Biochemist: The target is an RNA methyltransferase from Pseudomonadota, possibly a single domain of it, and the binder is an antibody Fv.

Target sequence: MCIGVPMQVIEAGPYWAWCQGPGDPTQVDTRLLGEQRPGTWLLVFQGAAREVLSEDRARLVLDALAALRAAAAGESFDHLFPDLVGREPQLPEFLRKV

Starting design: VH: QVQLQESGPGLVKPSETLSLTCTVSGFSVSDYFLHWVRQAPGKGLEWLGVILPDGSTYYNTPFTSRLTISVDTSKNQFSLKLSSVTAADTAVYYCARNTIDDGLHWGQGTLVTVSS VL: EIVLTQSPDFQSVTPKEKVTITCRASQSIREPLHWYQQKPDQSPKLLIKHASELESGIPSRFSGSGSGTDFTLTINSLEAEDAATYYCQQPLKIRRTFGQGTKLEIK

Computed backbone of the complex, before any changes:
């Protein structure tokens, strides 16, 4: 079973959005939730936005995903995270307090 | 009215840097995804890269070591530099902007020939 | 990288004929697939967006269908002006890719 990934909207159209998660930006289907504003956090599962997340909730989920990947002891879990790009999770720069 | 126009030298010597500028009108380069695409004579379209409004760049994998896309907001222009060119880099080069539907709005294209 | 493979590479066609061009993606891309038309010495022109949505100003003889990995562009009654090269393109990932192109020529 795939695990949902928090992603933040960069640019939105009427039924899609470019979103930034731990990996490279990807286009996300937003038809279930409707048009989203840039800056909104979305829980993305299999290329579709499933719910809107608060910034705090998105950060907690991202931290949990990073811990899960670290606990894997070097074994790949990419089959659990089909919506991630690359192998190393990263927090989006705008999530960090500067 | 949205327009994009490529400019730069039509002839570049092997091993040198290909440098092109896209001059735009009808929009600000700071507000859109900006792309470069090329087409070798008689061949298909090849996407080269994009620069986002925040300055982030994403390049087609074979070009990551040779390609630089940058923006000059004061001139409302964006540019392409491709280093260490060979005859294989001979192509028509297009600049482009995202449309509202996430398609591409293309410039007219400019032919660049790499030859001794 | 998402590879797009078009078929056929080339087709000689007769006016009024129904023409079908296919694009196959190396992995599921759901619906984000665009079709472009390019006539000789011109820039590409957007025809179909998100697999099936006709761009404004494009004649209704053009249609698109498909999702996942298999996509089709159909020209229902070919006109002479439709002789061109057609490209599919995926905008699912920030690094776009194009299909290799399908050239249509009039017999």
């Amino acid at each position: 079973m795939c695990i949902g990934v928090p992603m933040q909207v960069i640019e939105a159209g009427p039924y899609w959005a470019w979103c930034q998660g731990p990996g490279d930006p990807t286009q996300v289907d937003t038809r279930l939730l409707g048009e989203q504003r840039p800056g909104t956090w979305l829980l993305v599962f299999q290329g579709a936005a499933r719910e809107v997340l608060s910034e705090d909730r998105a950060r907690l989920v991202l931290d949990a995903l990073a811990a899960l990947r670290a606990a894997a002891a070097g074994e790949s879990f990419d089959h659990l995270f089909p919506d991630l790009v690359g192998r190393e999770p990263q927090l989006p720069e705008f999530l960090r307090k500067v | 009215q949205v327009q994009l126009q490529e400019s730069g030298p039509g002839l570049v010597k092997p091993s040198e840097t290909l440098s092109l500028t896209c001059t735009v009108s009808g929009f600000s380069v700071s507000d859109y995804f900006l792309h470069w695409v090329r087409q070798a004579p008689g061949k298909g379209l090849e996407w080269l890269g994009v620069i986002l409004p925040d300055g982030s760049t994403y390049y087609n994998t074979p070009f990551t070591s040779r390609l630089t896309i940058s923006v000059d907001t004061s001139k409302n222009q964006f540019s392409l530099k491709l280093s260490s060119v060979t005859a294989a880099d001979t192509a028509v080069y297009y600049c482009a902007r995202n449309t509202i539907d996430d398609g591409l709005h293309w410039g007219q294209g400019t032919l660049v020939t790499v030859s001794s | 990288e998402i590879v797009l493979t078009q078929s056929p590479d080339f087709q000689s066609v007769t006016p009024k004929e129904k023409v079908t061009i296919t694009c196959r993606a190396s992995q599921s891309i759901r619906e984000p697939l665009h079709w472009y038309q390019q006539k000789p010495d011109q820039s590409p022109k957007l025809l179909i967006k998100h697999a099936s949505e006709l761009e404004s100003g494009i004649p209704s003889r053009f249609s698109g269908s498909g999702s996942g990995t298999d996509f089709t562009l159909t020209i229902n009654s070919l006109e002479a002006e439709d002789a061109a090269t057609y490209y599919c393109q995926q905008p699912l990932k920030i690094r776009r890719t194009f299909g290799q192109g399908t050239k249509l020529e009039i017999k």

How does this design sit on the target?

Structural biologist: The structures and outcomes I describe are computed by a model, so they are plausible but have not been measured. H: and L: mark the binder's heavy and light chains, and target residues have no prefix. Numbering is sequential along each chain rather than by an antibody scheme.

The Fv covers a patch of strands and loops. In CDR-L3, L:L92 and L:I94 hydrogen-bond through their backbones to the stretch from P25 to Q27, while L:R95 forms a salt bridge with D24. H:F33, H:D102, L:I94 and L:R96 gather around W18, and L:H50 lies against Y15 and W16.

Biochemist: What happens with H:D102L and L:K93V together?

Structural biologist: H:D102, in CDR-H3, rests against W16 and W18 and hydrogen-bonds to W18 and Q27. L:K93, in CDR-L3, only grazes W18, P25 and T26. Predicted affinity is far lower, and the mutant cannot be placed reliably. Leucine cannot make aspartate's side-chain hydrogen bonds, but either substitution could be responsible.

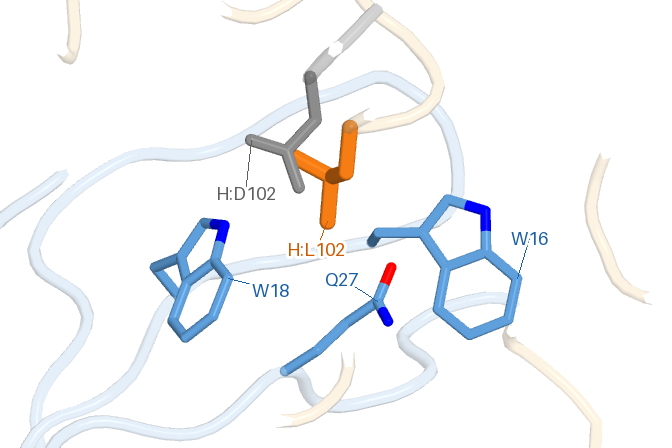
H:D102L beside W16, W18 and Q27, with the old side chain gray, the new one orange and target residues blue. The close-ups each come from a single predicted structure, whose polar contacts are dashed; some don't hold up in repeat predictions, and the text doesn't count them.

Biochemist: What about L:P32F with L:K93R?

Structural biologist: L:P32, in CDR-L1, touches Q27, and L:K93 has just those glancing contacts. Predicted affinity is higher, making this the best design so far. The phenylalanine reaches both W16 and Q27, and the arginine lies against T26 and hydrogen-bonds to it. Together these gains seem to outweigh losing the L:E31 salt bridge to R31 and two CDR-L2 hydrogen bonds.

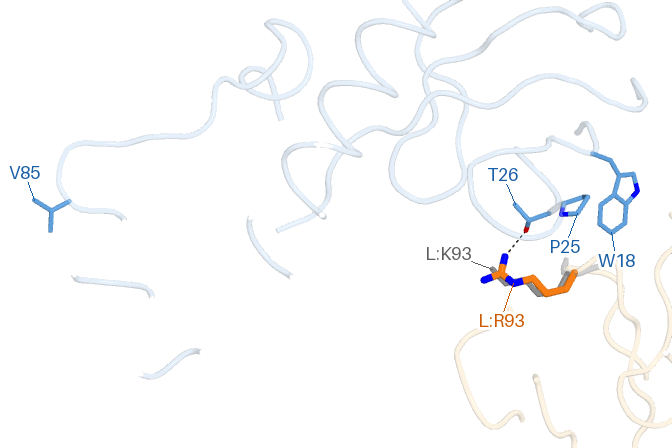
L:K93R with W18, P25, T26 and V85.

Biochemist: Keeping those two, what does H:F33I do?

Structural biologist: H:F33, in CDR-H1, sits against E11 and W18. The mutant has lower predicted affinity. Isoleucine touches the same residues, and contacts even appear elsewhere with I10 and V85, so a flat ring probably fits this surface better than a branched side chain.

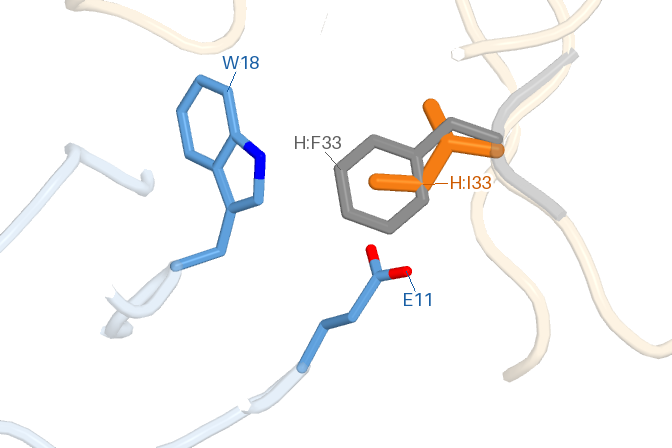
H:F33I near E11 and W18, with the old binder overlaid on the new pose.

Biochemist: And H:Y58G with L:R30H?

Structural biologist: H:Y58, in CDR-H2, leans on P25, while L:R30, in CDR-L1, now only brushes Q27 and G47. Predicted affinity comes out much lower, with no dependable pose. Glycine removes the ring that covers the proline and may loosen the backbone, though the histidine could also contribute.

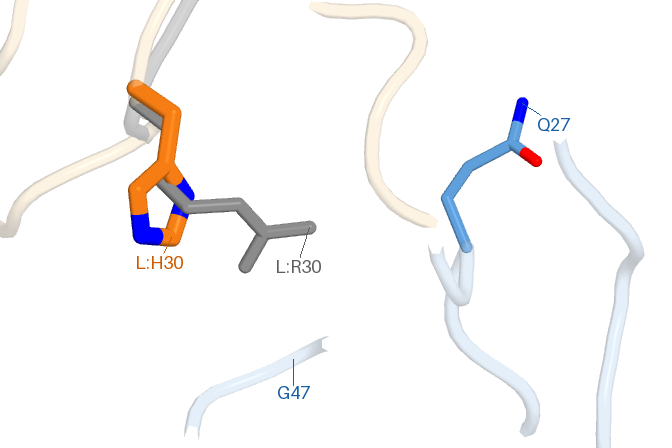
L:R30H near Q27 and G47, with the mutant overlaid on the earlier pose.

Biochemist: What about L:R30S alone?

Structural biologist: It replaces the same lightly touching arginine, and predicted affinity is lower. Serine makes no lasting target contact, and L:R93 stops resting against T26. The long arginine may help to position its neighbours.

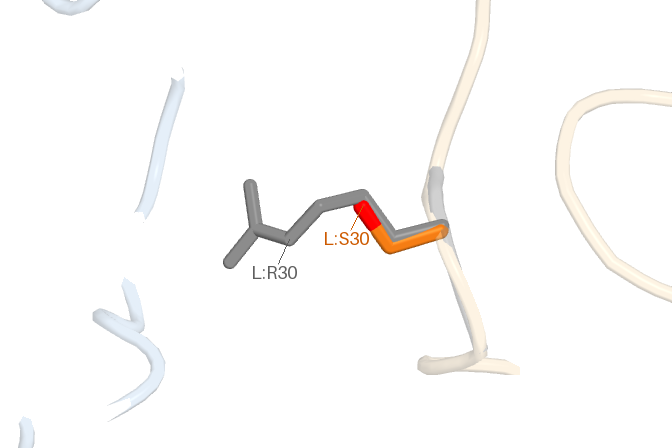
L:R30S, with the old binder overlaid on the new pose and no target residue close enough to draw.

Biochemist: How do L:L92W and L:I94W fare together?

Structural biologist: The backbone of L:L92 bonds to T26 and Q27. That of L:I94 bonds to P25, and the residue nestles against W18, D24 and P25. Predicted affinity is far lower, and the binding position becomes uncertain. Two bulky tryptophans might prevent the close approach that backbone pairing requires.

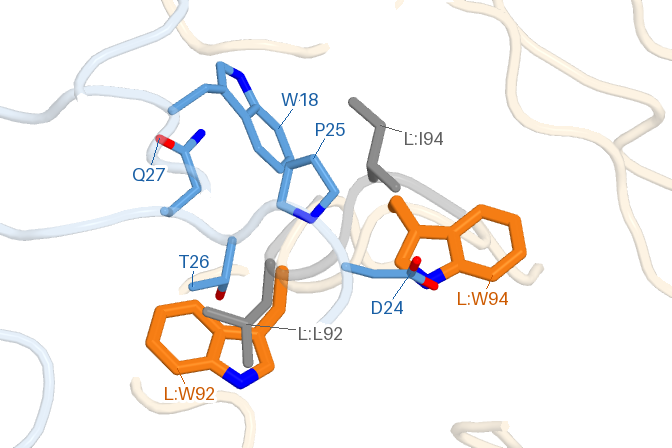
L:L92W and L:I94W overlaid on the earlier pose, with W18, D24, P25, T26 and Q27.

Biochemist: And L:L92W paired with L:R95S?

Structural biologist: L:L92 supplies those backbone bonds, and L:R95 the salt bridge to D24. This pair gives much lower predicted affinity and no trustworthy pose. Added bulk, lost charge or both could explain it.

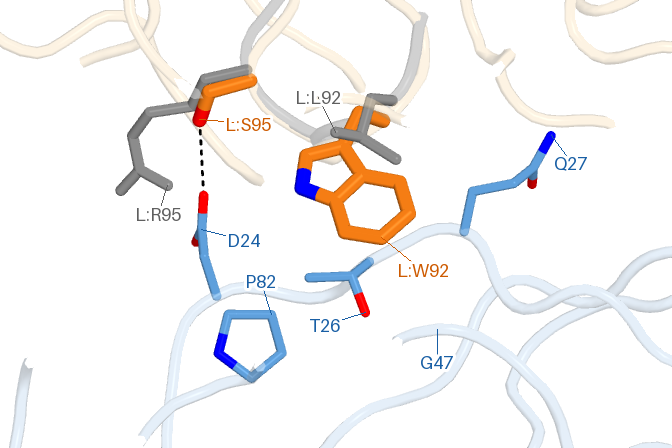
L:L92W and L:R95S with D24, T26, Q27, G47 and P82.

Biochemist: What does L:R95A do by itself?

Structural biologist: Here only the arginine that pairs with D24 changes. Predicted affinity is far lower, and the model cannot settle on a placement. Alanine has neither the reach nor the charge for that salt bridge, which suggests that the bridge anchors the loop.

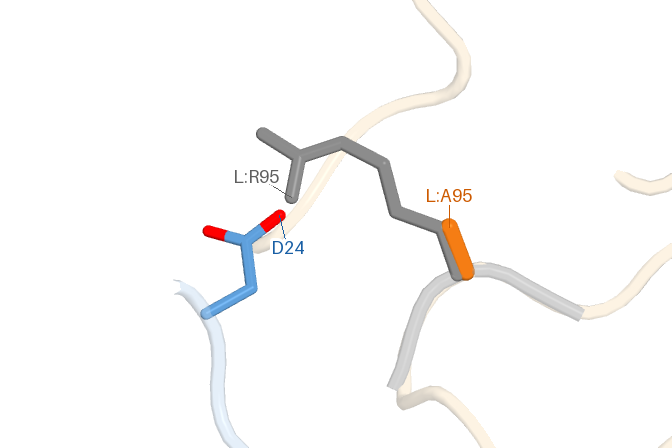
L:R95A beside D24, with the mutant overlaid on the earlier pose.

Biochemist: What about L:F32Y with L:H50V?

Structural biologist: L:F32 lies against W16 and Q27, and L:H50, in CDR-L2, also meets W16. The result is much lower predicted affinity. Tyrosine keeps Q27 and hydrogen-bonds to the backbone of D29, but neither new residue holds on to W16. Losing those ring contacts probably costs more than is recovered elsewhere, where the H:I100 backbone bonds to W16 and L:E31 rejoins R31.

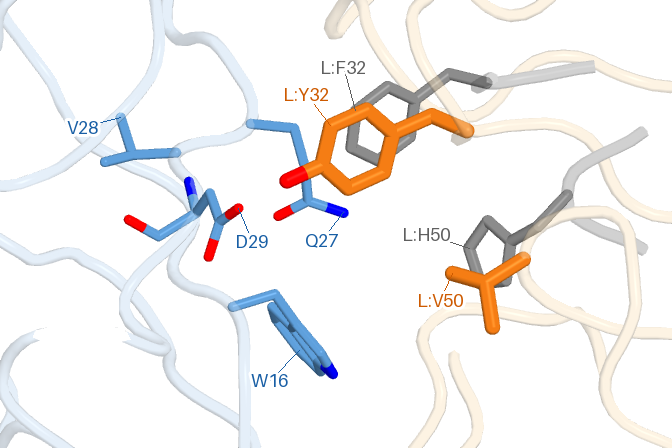
L:F32Y and L:H50V with W16, Q27, V28 and D29.

Biochemist: And H:D102R with L:I94R?

Structural biologist: H:D102 hydrogen-bonds to W18 and Q27, and L:I94 fits against W18, D24 and P25. Predicted affinity is far lower, with no reliable structure to inspect. Two long, positive side chains may be hard to accommodate around W18, although I cannot separate their effects.

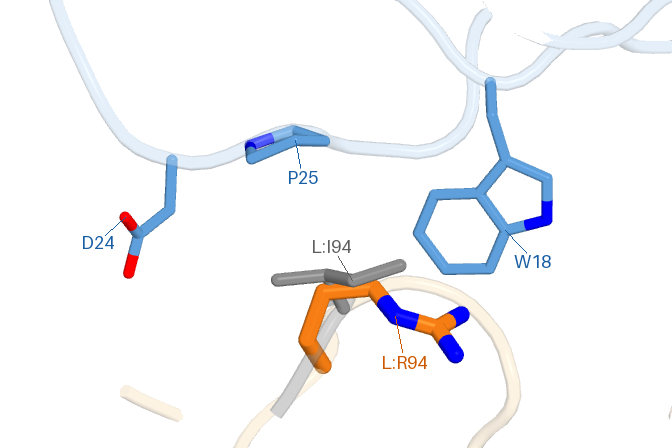
L:I94R overlaid on the earlier pose, with W18, D24 and P25.

Biochemist: How does H:F33L compare with the best design so far?

Structural biologist: It replaces the ring beside E11 and W18, and predicted affinity is much lower. Leucine retains both contacts, so contacts alone don't explain the size of the loss. With isoleucine also falling short, aromatic shape seems to matter beyond hydrophobicity.

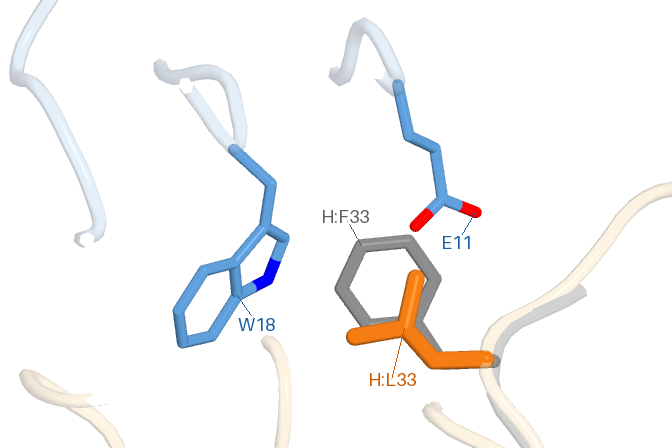
H:F33L near E11 and W18, with the old binder overlaid on the new pose.

Biochemist: What happens with L:R96G?

Structural biologist: L:R96, in CDR-L3, rests on W18. Predicted affinity is essentially unchanged, and the substitution is not carried forward. Glycine makes no stable contact, and H:D102 lets go of W18 and Q27, but H:I100 settles against A17 and W18, which may compensate.

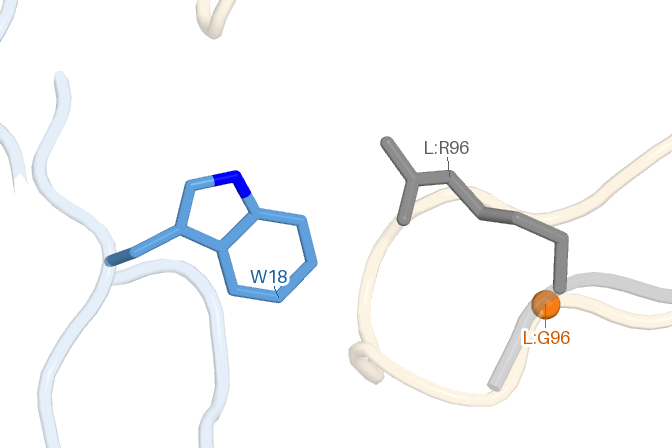
L:R96G beside W18.

Biochemist: And L:F32Y alone?

Structural biologist: The phenylalanine spans W16 and Q27. With tyrosine, predicted affinity is lower. Only the Q27 contact remains, perhaps because accommodating the hydroxyl draws the ring away from W16. The loss is smaller than with L:H50V added, suggesting that the histidine contributes too.

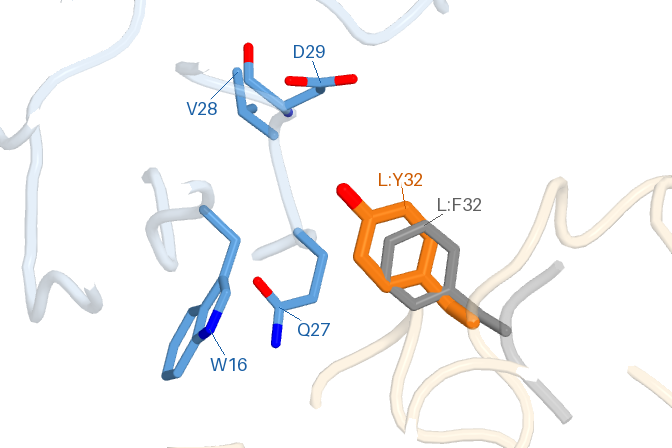
L:F32Y with W16, Q27, V28 and D29.

Biochemist: What does H:N98E do?

Structural biologist: H:N98, in CDR-H3, has no persistent contact with the target. Predicted affinity is higher, and this mutant becomes the best design so far. Glutamate makes no steady contact either, but H:I100 now lies against A12, W16 and A17, while H:D102 releases W18 and Q27. The benefit looks indirect, possibly from a rearranged loop that presents its isoleucine to the target.

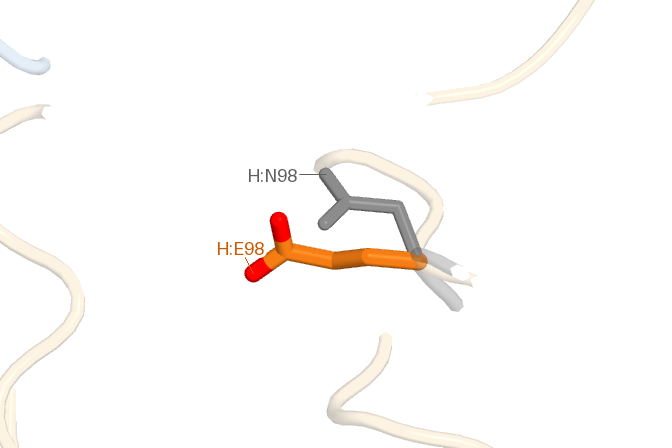
H:N98E, with the old binder overlaid on the new pose and no target residue close enough to draw.

Biochemist: Building on that, what about H:P53K with H:D101T?

Structural biologist: H:P53, in CDR-H2, scarcely reaches E11, and H:D101, in CDR-H3, touches P14. The pair has higher predicted affinity, so both join the best design so far. Lysine lies along E11 and forms a salt bridge with it, threonine keeps the P14 contact, and L:E31 gains a hydrogen bond to W16. The new charge pair is a plausible reason, but neither substitution is assessed alone.

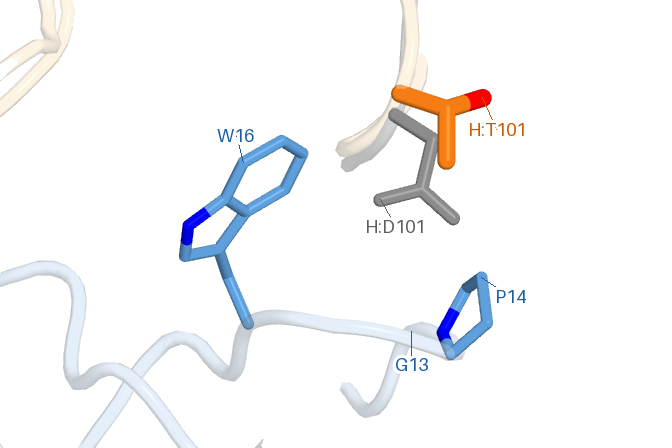
H:D101T with G13, P14 and W16.

Biochemist: And H:K53Y with L:P91F?

Structural biologist: H:K53 pairs with E11, and L:P91, in CDR-L3, bonds to Q27 through its backbone. Predicted affinity is lower. Tyrosine trades the salt bridge for a hydrogen bond to the backbone of I10, and phenylalanine touches Q27 without the former bond. H:I100 gains contacts but leaves Q27, while L:R30 and L:E31 lose hydrogen bonds to Q27 and W16, respectively. The lost polar interactions probably outweigh the gains.

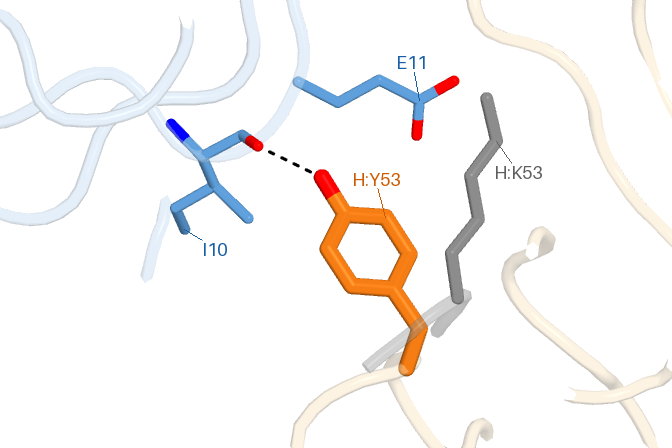
H:K53Y with I10 and E11.

Biochemist: Which design is best overall?

Structural biologist: The one carrying H:P53K, H:N98E, H:D101T, L:P32F and L:K93R. Its predicted affinity is far higher than the starting design's, and its interface is modelled with confidence.

Final design: VH: QVQLQESGPGLVKPSETLSLTCTVSGFSVSDYFLHWVRQAPGKGLEWLGVILKDGSTYYNTPFTSRLTISVDTSKNQFSLKLSSVTAADTAVYYCARETITDGLHWGQGTLVTVSS VL: EIVLTQSPDFQSVTPKEKVTITCRASQSIREFLHWYQQKPDQSPKLLIKHASELESGIPSRFSGSGSGTDFTLTINSLEAEDAATYYCQQPLRIRRTFGQGTKLEIK

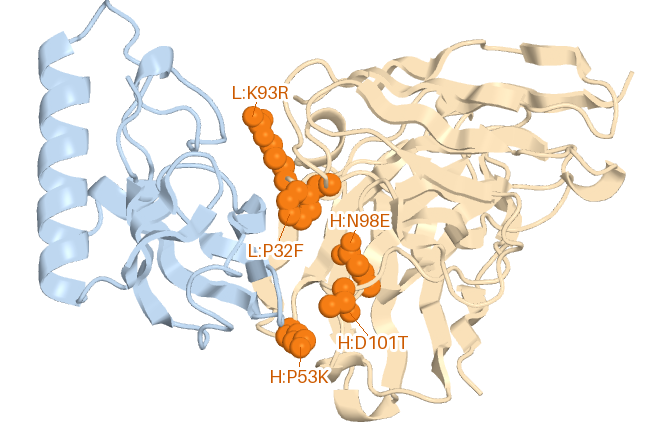
The whole final complex, with the target pale blue, the binder pale orange and side chains that differ from the start as orange spheres.

Biochemist: So what does this target want from a binder?

Structural biologist: The predictions favor covering its exposed tryptophans, with phenylalanine at H:33 against W18, phenylalanine at L:32 and histidine at L:50 against W16, and isoleucine at H:100 against both. Glutamate at H:98 seems to support that arrangement indirectly. They also favor a CDR-L3 whose backbone pairs with P25 through Q27, using L:L92 and L:I94, while H:Y58 covers P25. Acidic target residues are best met by positive side chains: L:R95 at D24 and, less certainly, H:K53 at E11.

The predictions argue against aliphatic replacements at H:33, tyrosine at L:32, and shortening L:R30 or L:R95, whereas L:R96 tolerates glycine. Tryptophan at L:92 or L:94, arginine at L:94, and leucine or arginine at H:102 also look worth avoiding, though that evidence comes only from paired substitutions.